The target is a plasmid stabilization system protein of the RelE/ParE family from Gemella.

Target sequence: MEYKYQFTSHAEKDLDNILSYLEHNLVSDTAVRNFLEELRLTMENICLFPCSYKLIQNKYINNIAIRKALIMQYILYYSVDSVNKRIIIIRFSHSEQDADKFFKTMNINQ

Starting nanobody (VHH) binder, numbered sequentially along the chain: EVQLVESGGGLVQAGGSLRLSCVASGITFSEYFMAWYRQPPGNERDWVATIGRTKTIYADSVKGRFTVSRDNAKNTLYLQMNSLEPEDTATYYCWDIRIFIWGQGTLVTVSS

A model of the two together, with the target as the first chain:
Amino acid sequence: MEYKYQFTSHAEKDLDNILSYLEHNLVSDTAVRNFLEELRLTMENICLFPCSYKLIQNKYINNIAIRKALIMQYILYYSVDSVNKRIIIIRFSHSEQDADKFFKTMNINQ
Amino acid sequence: EVQLVESGGGLVQAGGSLRLSCVASGITFSEYFMAWYRQPPGNERDWVATIGRTKTIYADSVKGRFTVSRDNAKNTLYLQMNSLEPEDTATYYCWDIRIFIWGQGTLVTVSS
Repeated sequence: MEYKYQFTSHAEKDLDNILSYLEHNLVSDTAVRNFLEELRLTMENICLFPCSYKLIQNKYINNIAIRKALIMQYILYYSVDSVNKRIIIIRFSHSEQDADKFFKTMNINQ
Repeated sequence: EVQLVESGGGLVQAGGSLRLSCVASGITFSEYFMAWYRQPPGNERDWVATIGRTKTIYADSVKGRFTVSRDNAKNTLYLQMNSLEPEDTATYYCWDIRIFIWGQGTLVTVSS
């Protein structure tokens, strides 16, 4: 395996919340099944092509390159540590959520 | 390197029970998302259940009959299958969000 994933604790909580929402607030398991399949395929593609997804530009992020991938109505944020061959899954958010608030509160220092 | 190995499959009559195991090797087990999938003969692999940090969710077809559990000390994921039906016949695979390669799986055959 060329790259290994590492999830932040916030990303784990984000994912729990997304799955809970999709399971409880929708009539069937179709949304959960679609989200899980897109997530799996996206994760595989990131592992194969870590730098193929779009870099974000955000005023609270000056010292780390963060990329985003769309999974249904959600955004997966990640960074690539090419030295240690790691992909850091930073957060998941709803596509309409304000990204500035995320990154401001992460205390990302330069 | 890192592998997931499924076991516990076999032949069982309808109405019976089986417990499948999936052991992680080459890595310290964590509370990451893991799942069970199954591939019926001649069909595509299909989602069965997912266990996350605090929650377990099931496909509609197995709710109330299947239970997923995890023993992080043993790096093992379990699938307890009760009230088995012939349509549950499949090769069962475990999946971990960190692992991209499917293992060989474990065959479950449910006879009428």

All structures and binding effects described here are predicted by a model, and none should be taken as an experimental result.

The first mutant changes F to H at position 100, in the binder's CDR3, where the phenylalanine rests against target Y5, M43, E44 and C47. The modelled interaction gets stronger, and this mutant becomes the current lead. Histidine keeps those contacts and adds a hydrogen bond to target Y5, while binder Y32 loses contact with target E12. A ring with polar atoms probably suits this patch, which mixes greasy side chains with a hydroxyl and a carboxylate.

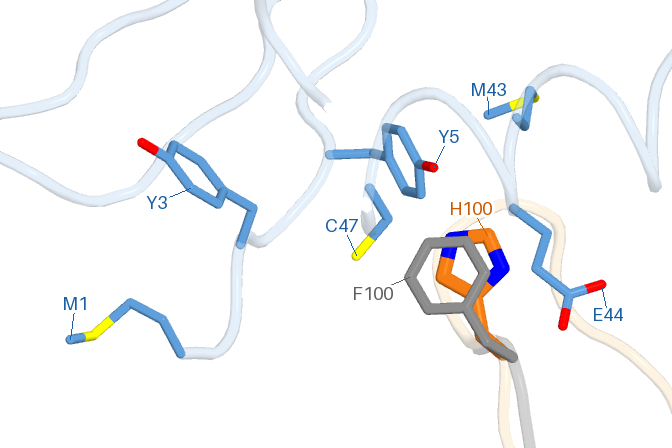
F to H at binder position 100 beside target Y5, M43, E44 and C47, with the old side chain in gray, the new one in orange and target residues in blue. The close-ups each come from a single predicted structure, whose polar contacts are dashed; the text follows the consensus of the predictions, so the two can differ.

The next replacement is G to V at position 52 in CDR2, where the glycine only grazes target D16. It is expected to reduce affinity, so the lead is unchanged. Valine reaches target L19, and the binder shifts on the target. Binder Y37 gains hydrogen bonds to target E37 and R40, and binder R53 gains a salt bridge to target D16. However, the salt bridge from binder D46 to target R33 breaks, and binder F33 and W47 lose target E12 and V32, respectively. A branched side chain may be hard to accommodate here without disturbing the fit.

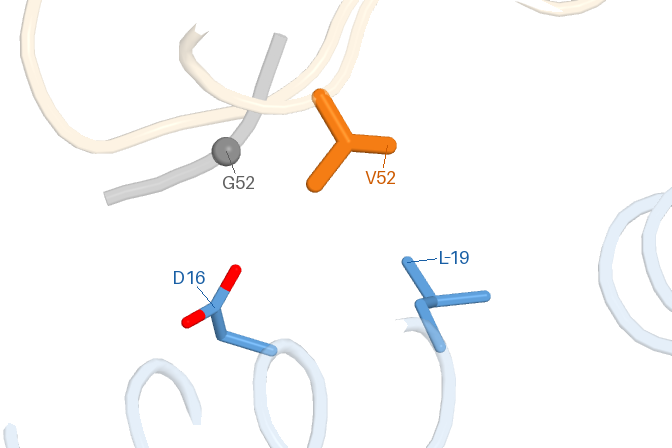
G to V at binder position 52, with target D16 and L19.

In CDR1, a mutant changes Y to E at position 32, where the tyrosine of the current lead touches target F7. The modelled interaction stays about the same, and the replacement is not kept. Glutamate gives up the F7 contact and sits near the like charge of target E12. Since neither change has a clear cost, this position appears to contribute little.

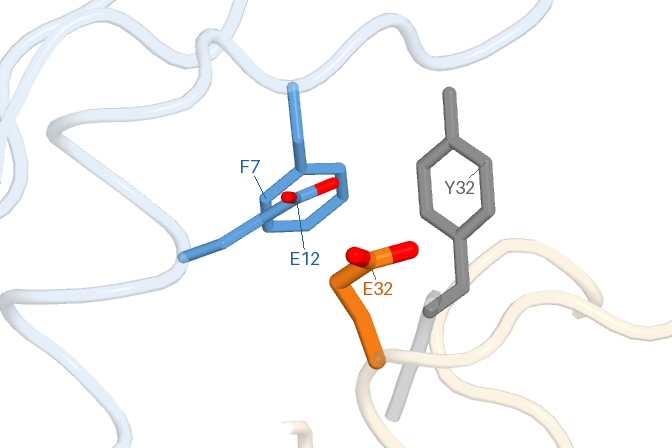
Y to E at binder position 32, with target F7 and E12.

Another mutant changes T to S at position 54 in CDR2, where threonine hydrogen-bonds to target D16 through both its backbone and its side chain. No appreciable change in affinity is expected, and the lead keeps threonine. Serine preserves the same bonding, although binder F33 loses contact with target E12. The hydroxyl common to both residues seems to matter more than threonine's methyl group.

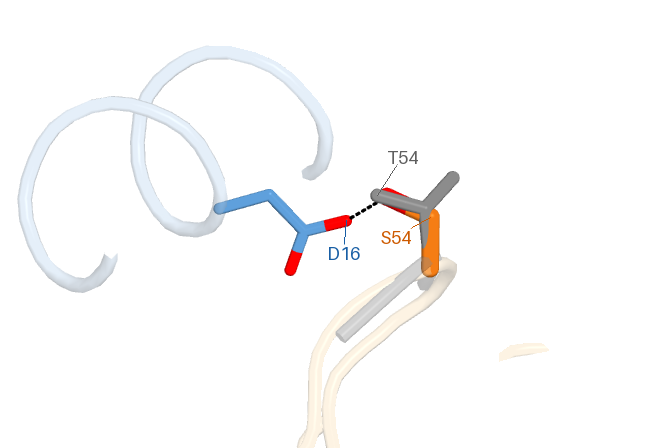
T to S at binder position 54, with target D16.

In CDR3, the replacement R to E at position 98 removes an arginine that makes only marginal contact with target Y5. It is expected to enhance affinity and is carried forward in the current lead. The glutamate lies against target F7, on the same strand as Y5. Binder Y32 regains target E12, and binder F33 trades target E12 and D16 for L36 and L39. A better fit against the strand may contribute, but the contacts do not show why an acidic residue is favored.

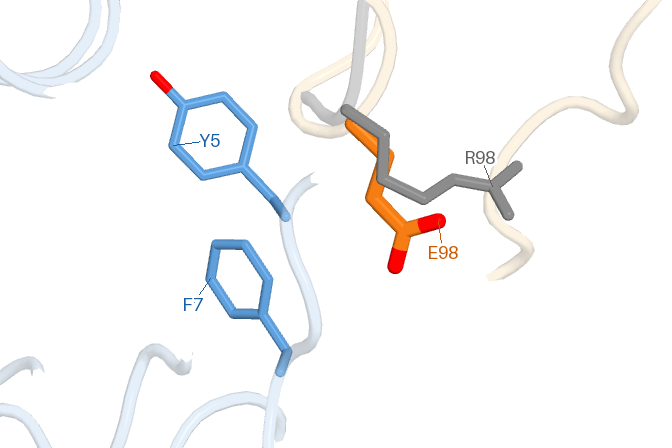
R to E at binder position 98, with target Y5 and F7.

The following mutant combines I to Y at position 57 in CDR2 with I to R at position 99 in CDR3. Binder I57 touches target L19 and E23, whereas I99 has no consistent contact. With this pair the modelled interaction gets stronger, and both replacements enter the current lead. Tyrosine covers target L19, S20 and E23 and hydrogen-bonds to the backbone of S20, while the arginine just brushes target Y5. Binder E98 now also reaches target E12. Binder F33 returns from target L36 and L39 to E12 and D16, and binder Y32 leaves target F7. A broad ring with a polar tip plausibly suits this helix surface, but the gain cannot be assigned to either replacement alone.

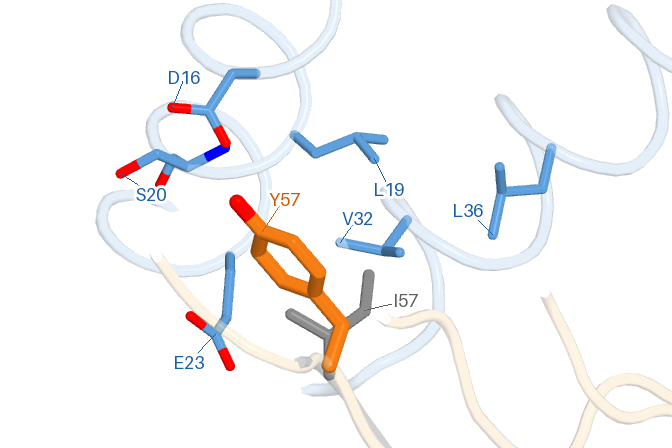
I to Y at binder position 57, with nearby target residues including L19, S20 and E23.

Another pair is T to D at position 54 and E to T at position 98. In the lead, binder T54 hydrogen-bonds to target D16, and binder E98 lies against target F7 and the like-charged E12. Together the replacements are expected to reduce affinity, and neither is kept. The aspartate forms a salt bridge with target K13 but puts a negative charge beside D16 in place of the hydrogen bond. The threonine at 98 touches only F7. Binder I97 and H100 gain hydrogen bonds to target Y5, while H100 loses target R40 and M43. Repulsion at D16 and reduced CDR3 packing are both possible causes, and this mutant does not separate them.

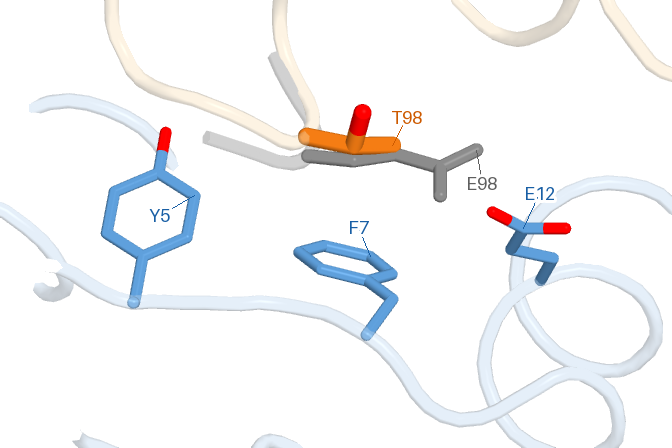
E to T at binder position 98, with target Y5, F7 and E12.

The replacement G to V at position 52 is then made in the current lead, where the glycine again has only slight contact with target D16. The modelled interaction gets weaker, and glycine stays. Valine hardly reaches target L19. Binder K55 gains a hydrogen bond to target S20 but loses its salt bridge to E23, and the hydrogen bonds from binder T54 to target D16 and from binder Y57 to the target S20 backbone disappear. The losses in both backgrounds suggest that glycine lets CDR2 settle against the helix in a way valine does not.

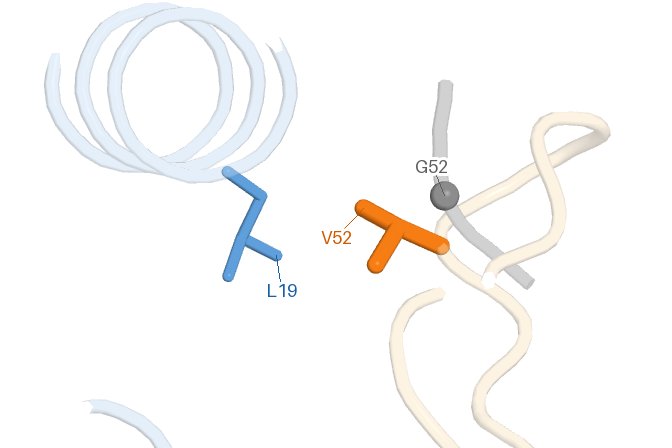
G to V at binder position 52, with target L19.

A CDR1 mutant changes F to A at position 29, a residue with no persistent target contact. Predicted affinity is essentially unchanged, and the lead is retained. Alanine makes no stable contact either, consistent with a position outside the interface. This result does not establish whether the phenylalanine matters for the nanobody's own stability.

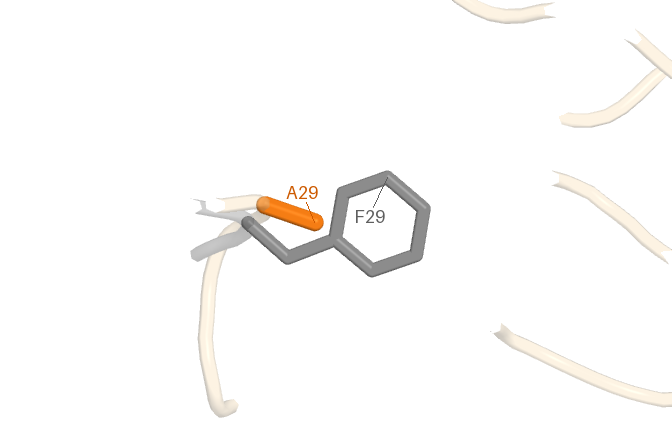
F to A at binder position 29, with no target residue close enough to be drawn.

The next mutant changes E to H at position 98, replacing the glutamate that touches target F7 and E12. A reduction in affinity is expected, so glutamate is kept. Histidine maintains both contacts, removes the like-charge pairing and hydrogen-bonds to target E12, with which binder R53 also gains a salt bridge. These changes look favorable and do not explain the outcome. An added hydrogen bond is therefore no guarantee of a stronger modelled interaction.

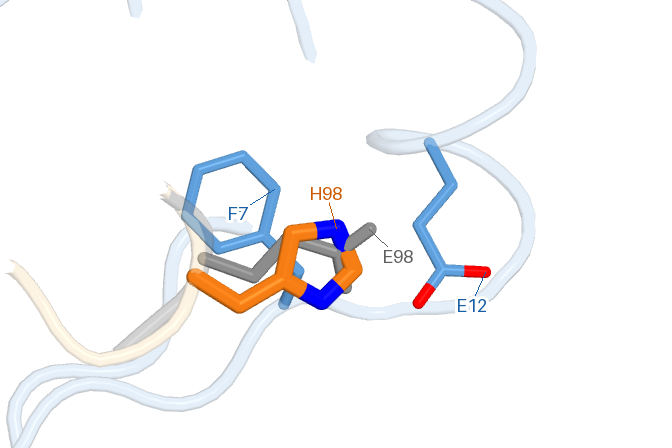
E to H at binder position 98, with target F7 and E12.

Two CDR2 replacements follow together, Y to D at position 57 and A to L at position 59. The tyrosine spans target L19, S20 and E23, and the alanine lightly contacts target D29 and R33. The modelled interaction gets much weaker, and both are discarded. Aspartate loses the tyrosine's contacts and lies near the like charge of target D29, while leucine only skims R33. The binder moves: its F33 leaves target E12 and L15 for S20 and E23, its R53 hydrogen-bonds to target S20, and its Y32 loses target E12. Loss of the ring and charge repulsion are plausible causes, although the bulkier leucine may also contribute.

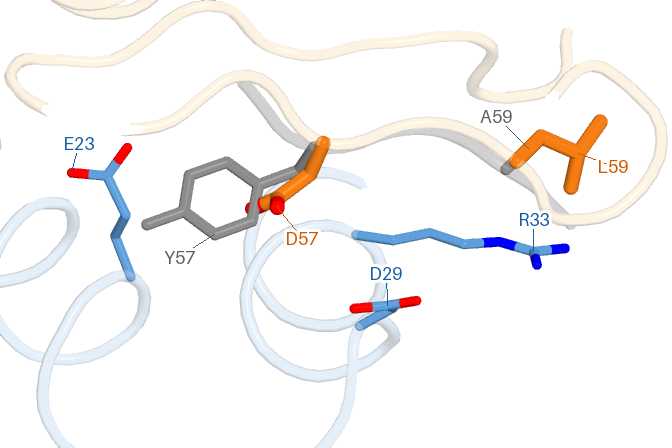
Y to D at binder position 57 and A to L at position 59, with the old binder laid onto the new pose beside target E23, D29 and R33.

In CDR1, E to T at position 31 replaces a glutamate that has no regular contact with the target. The modelled interaction is about as strong as before, and the lead stands. Threonine also stays clear of the target, which probably explains why removing the charge matters so little.

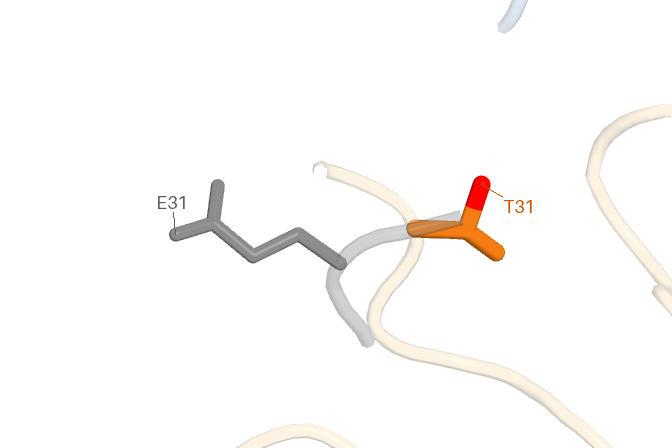
E to T at binder position 31, with no target residue near enough to be drawn.

A further mutant changes only Y to N at position 57, removing the ring that covers target L19, S20 and E23 and the hydrogen bond to the S20 backbone. This is expected to reduce affinity, and tyrosine remains. Asparagine hydrogen-bonds to target E23 but loses the packing, and binder K55 exchanges its salt bridge with that residue for contact with target S20. This single replacement supports a role for a large side chain that covers L19, a feature that both asparagine and aspartate lack.

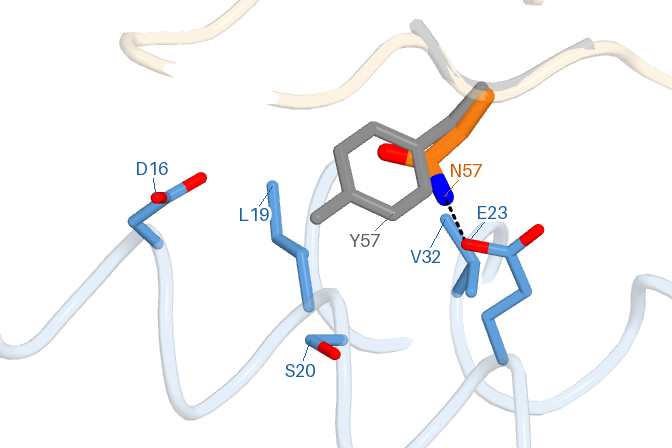
Y to N at binder position 57, with nearby target residues including L19, S20 and E23.

The replacement R to L at position 53 in CDR2 removes an arginine that touches target E12 and forms a salt bridge with D16. Little change in affinity is expected, and it is not adopted. Leucine lies along target E12, K13 and D16 and hydrogen-bonds to D16 through its own backbone. Binder Y57 gains hydrogen bonds to the backbone and side chain of target D16, while binder Y32 loses target E12. The new packing and hydrogen bonds may offset the lost salt bridge, so a positive charge appears dispensable here.

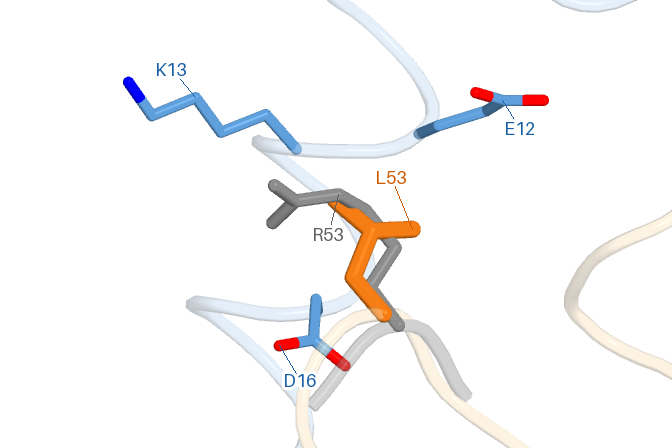
R to L at binder position 53, with target E12, K13 and D16.

The current lead then receives T to S at position 54, where threonine hydrogen-bonds to target D16. The modelled interaction holds roughly steady, and threonine is retained. Serine keeps the bond, and binder Y57 adds hydrogen bonds to target D16 without a clear benefit. As in the earlier background, either small hydroxyl residue seems adequate.

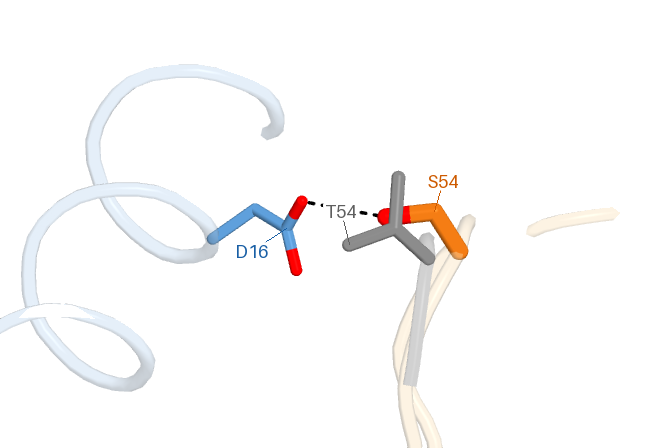
T to S at binder position 54, with target D16.

Another mutant changes E to A at position 98, shortening the side chain that contacts target F7 and E12. It is expected to reduce affinity sharply and is not kept. Alanine still touches F7 but no longer reaches E12. Binder H100 loses target M43 and binder W102 loses target R40, while new hydrogen bonds form from binder Y57 to target D16 and from the binder I97 backbone to target Y5. Contact with F7 alone appears insufficient. Glutamate may help seat CDR3 and its neighbors, since the threonine-containing mutant also loses contact with M43, but its advantage over histidine remains unexplained.

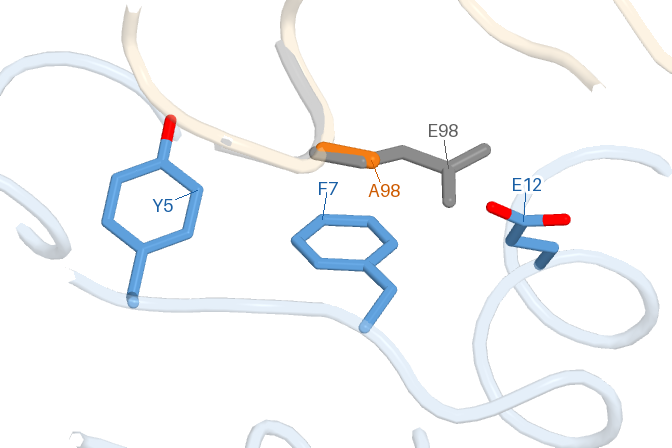
E to A at binder position 98, with target Y5, F7 and E12.

The best design overall carries I to Y at position 57, R to E at position 98, I to R at position 99 and F to H at position 100. Its modelled interaction is much stronger than that of the starting binder, and its interface is predicted with confidence.

Final binder sequence: EVQLVESGGGLVQAGGSLRLSCVASGITFSEYFMAWYRQPPGNERDWVATIGRTKTYYADSVKGRFTVSRDNAKNTLYLQMNSLEPEDTATYYCWDIERHIWGQGTLVTVSS

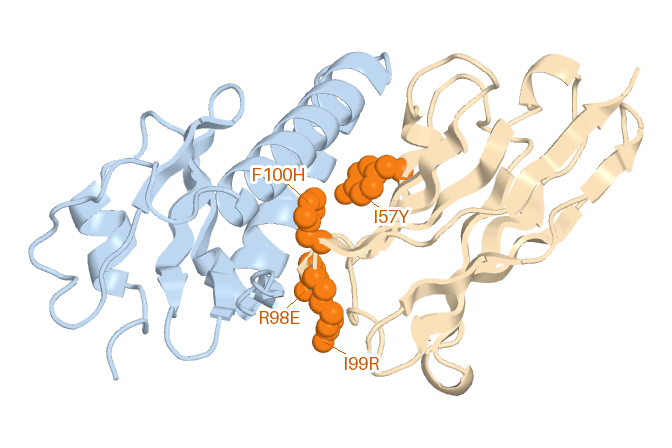
The whole final complex, with the target in pale blue, the binder in pale orange and the side chains that differ from the start as orange spheres.

The predictions favor a binder that covers two target helices and the nearby strand. Along the helix from target E12 to E23, binder F33 lies against L15 and L19, and binder K55 pairs with E23. This helix favors a large ring such as tyrosine at binder position 57, glycine at 52 and a small hydroxyl residue at 54 to bond with target D16. On the other helix, binder W47 covers target V32, R33 and L36, binder D46 pairs with R33, binder D60 hydrogen-bonds to D29, and binder W95 and W102 meet R40. These residues, like F33 and K55, are never replaced, so their importance is inferred from contacts alone.

Near target Y5 and F7, the predictions favor glutamate at binder position 98, despite the neighboring target E12, and histidine at 100, although its hydrogen bond to Y5 does not persist in the final design. Arginine at 99 is retained without evidence of a separate benefit, and binder positions 29, 31, 32 and 53 tolerate the replacements tried. The predictions argue against valine at 52, a short polar residue at 57, and alanine, histidine or the original arginine at 98. Aspartate at 54 or 57, beside the target's acidic residues, is also suspect, as are leucine at 59 and threonine at 98, but each of these appears only alongside a second replacement.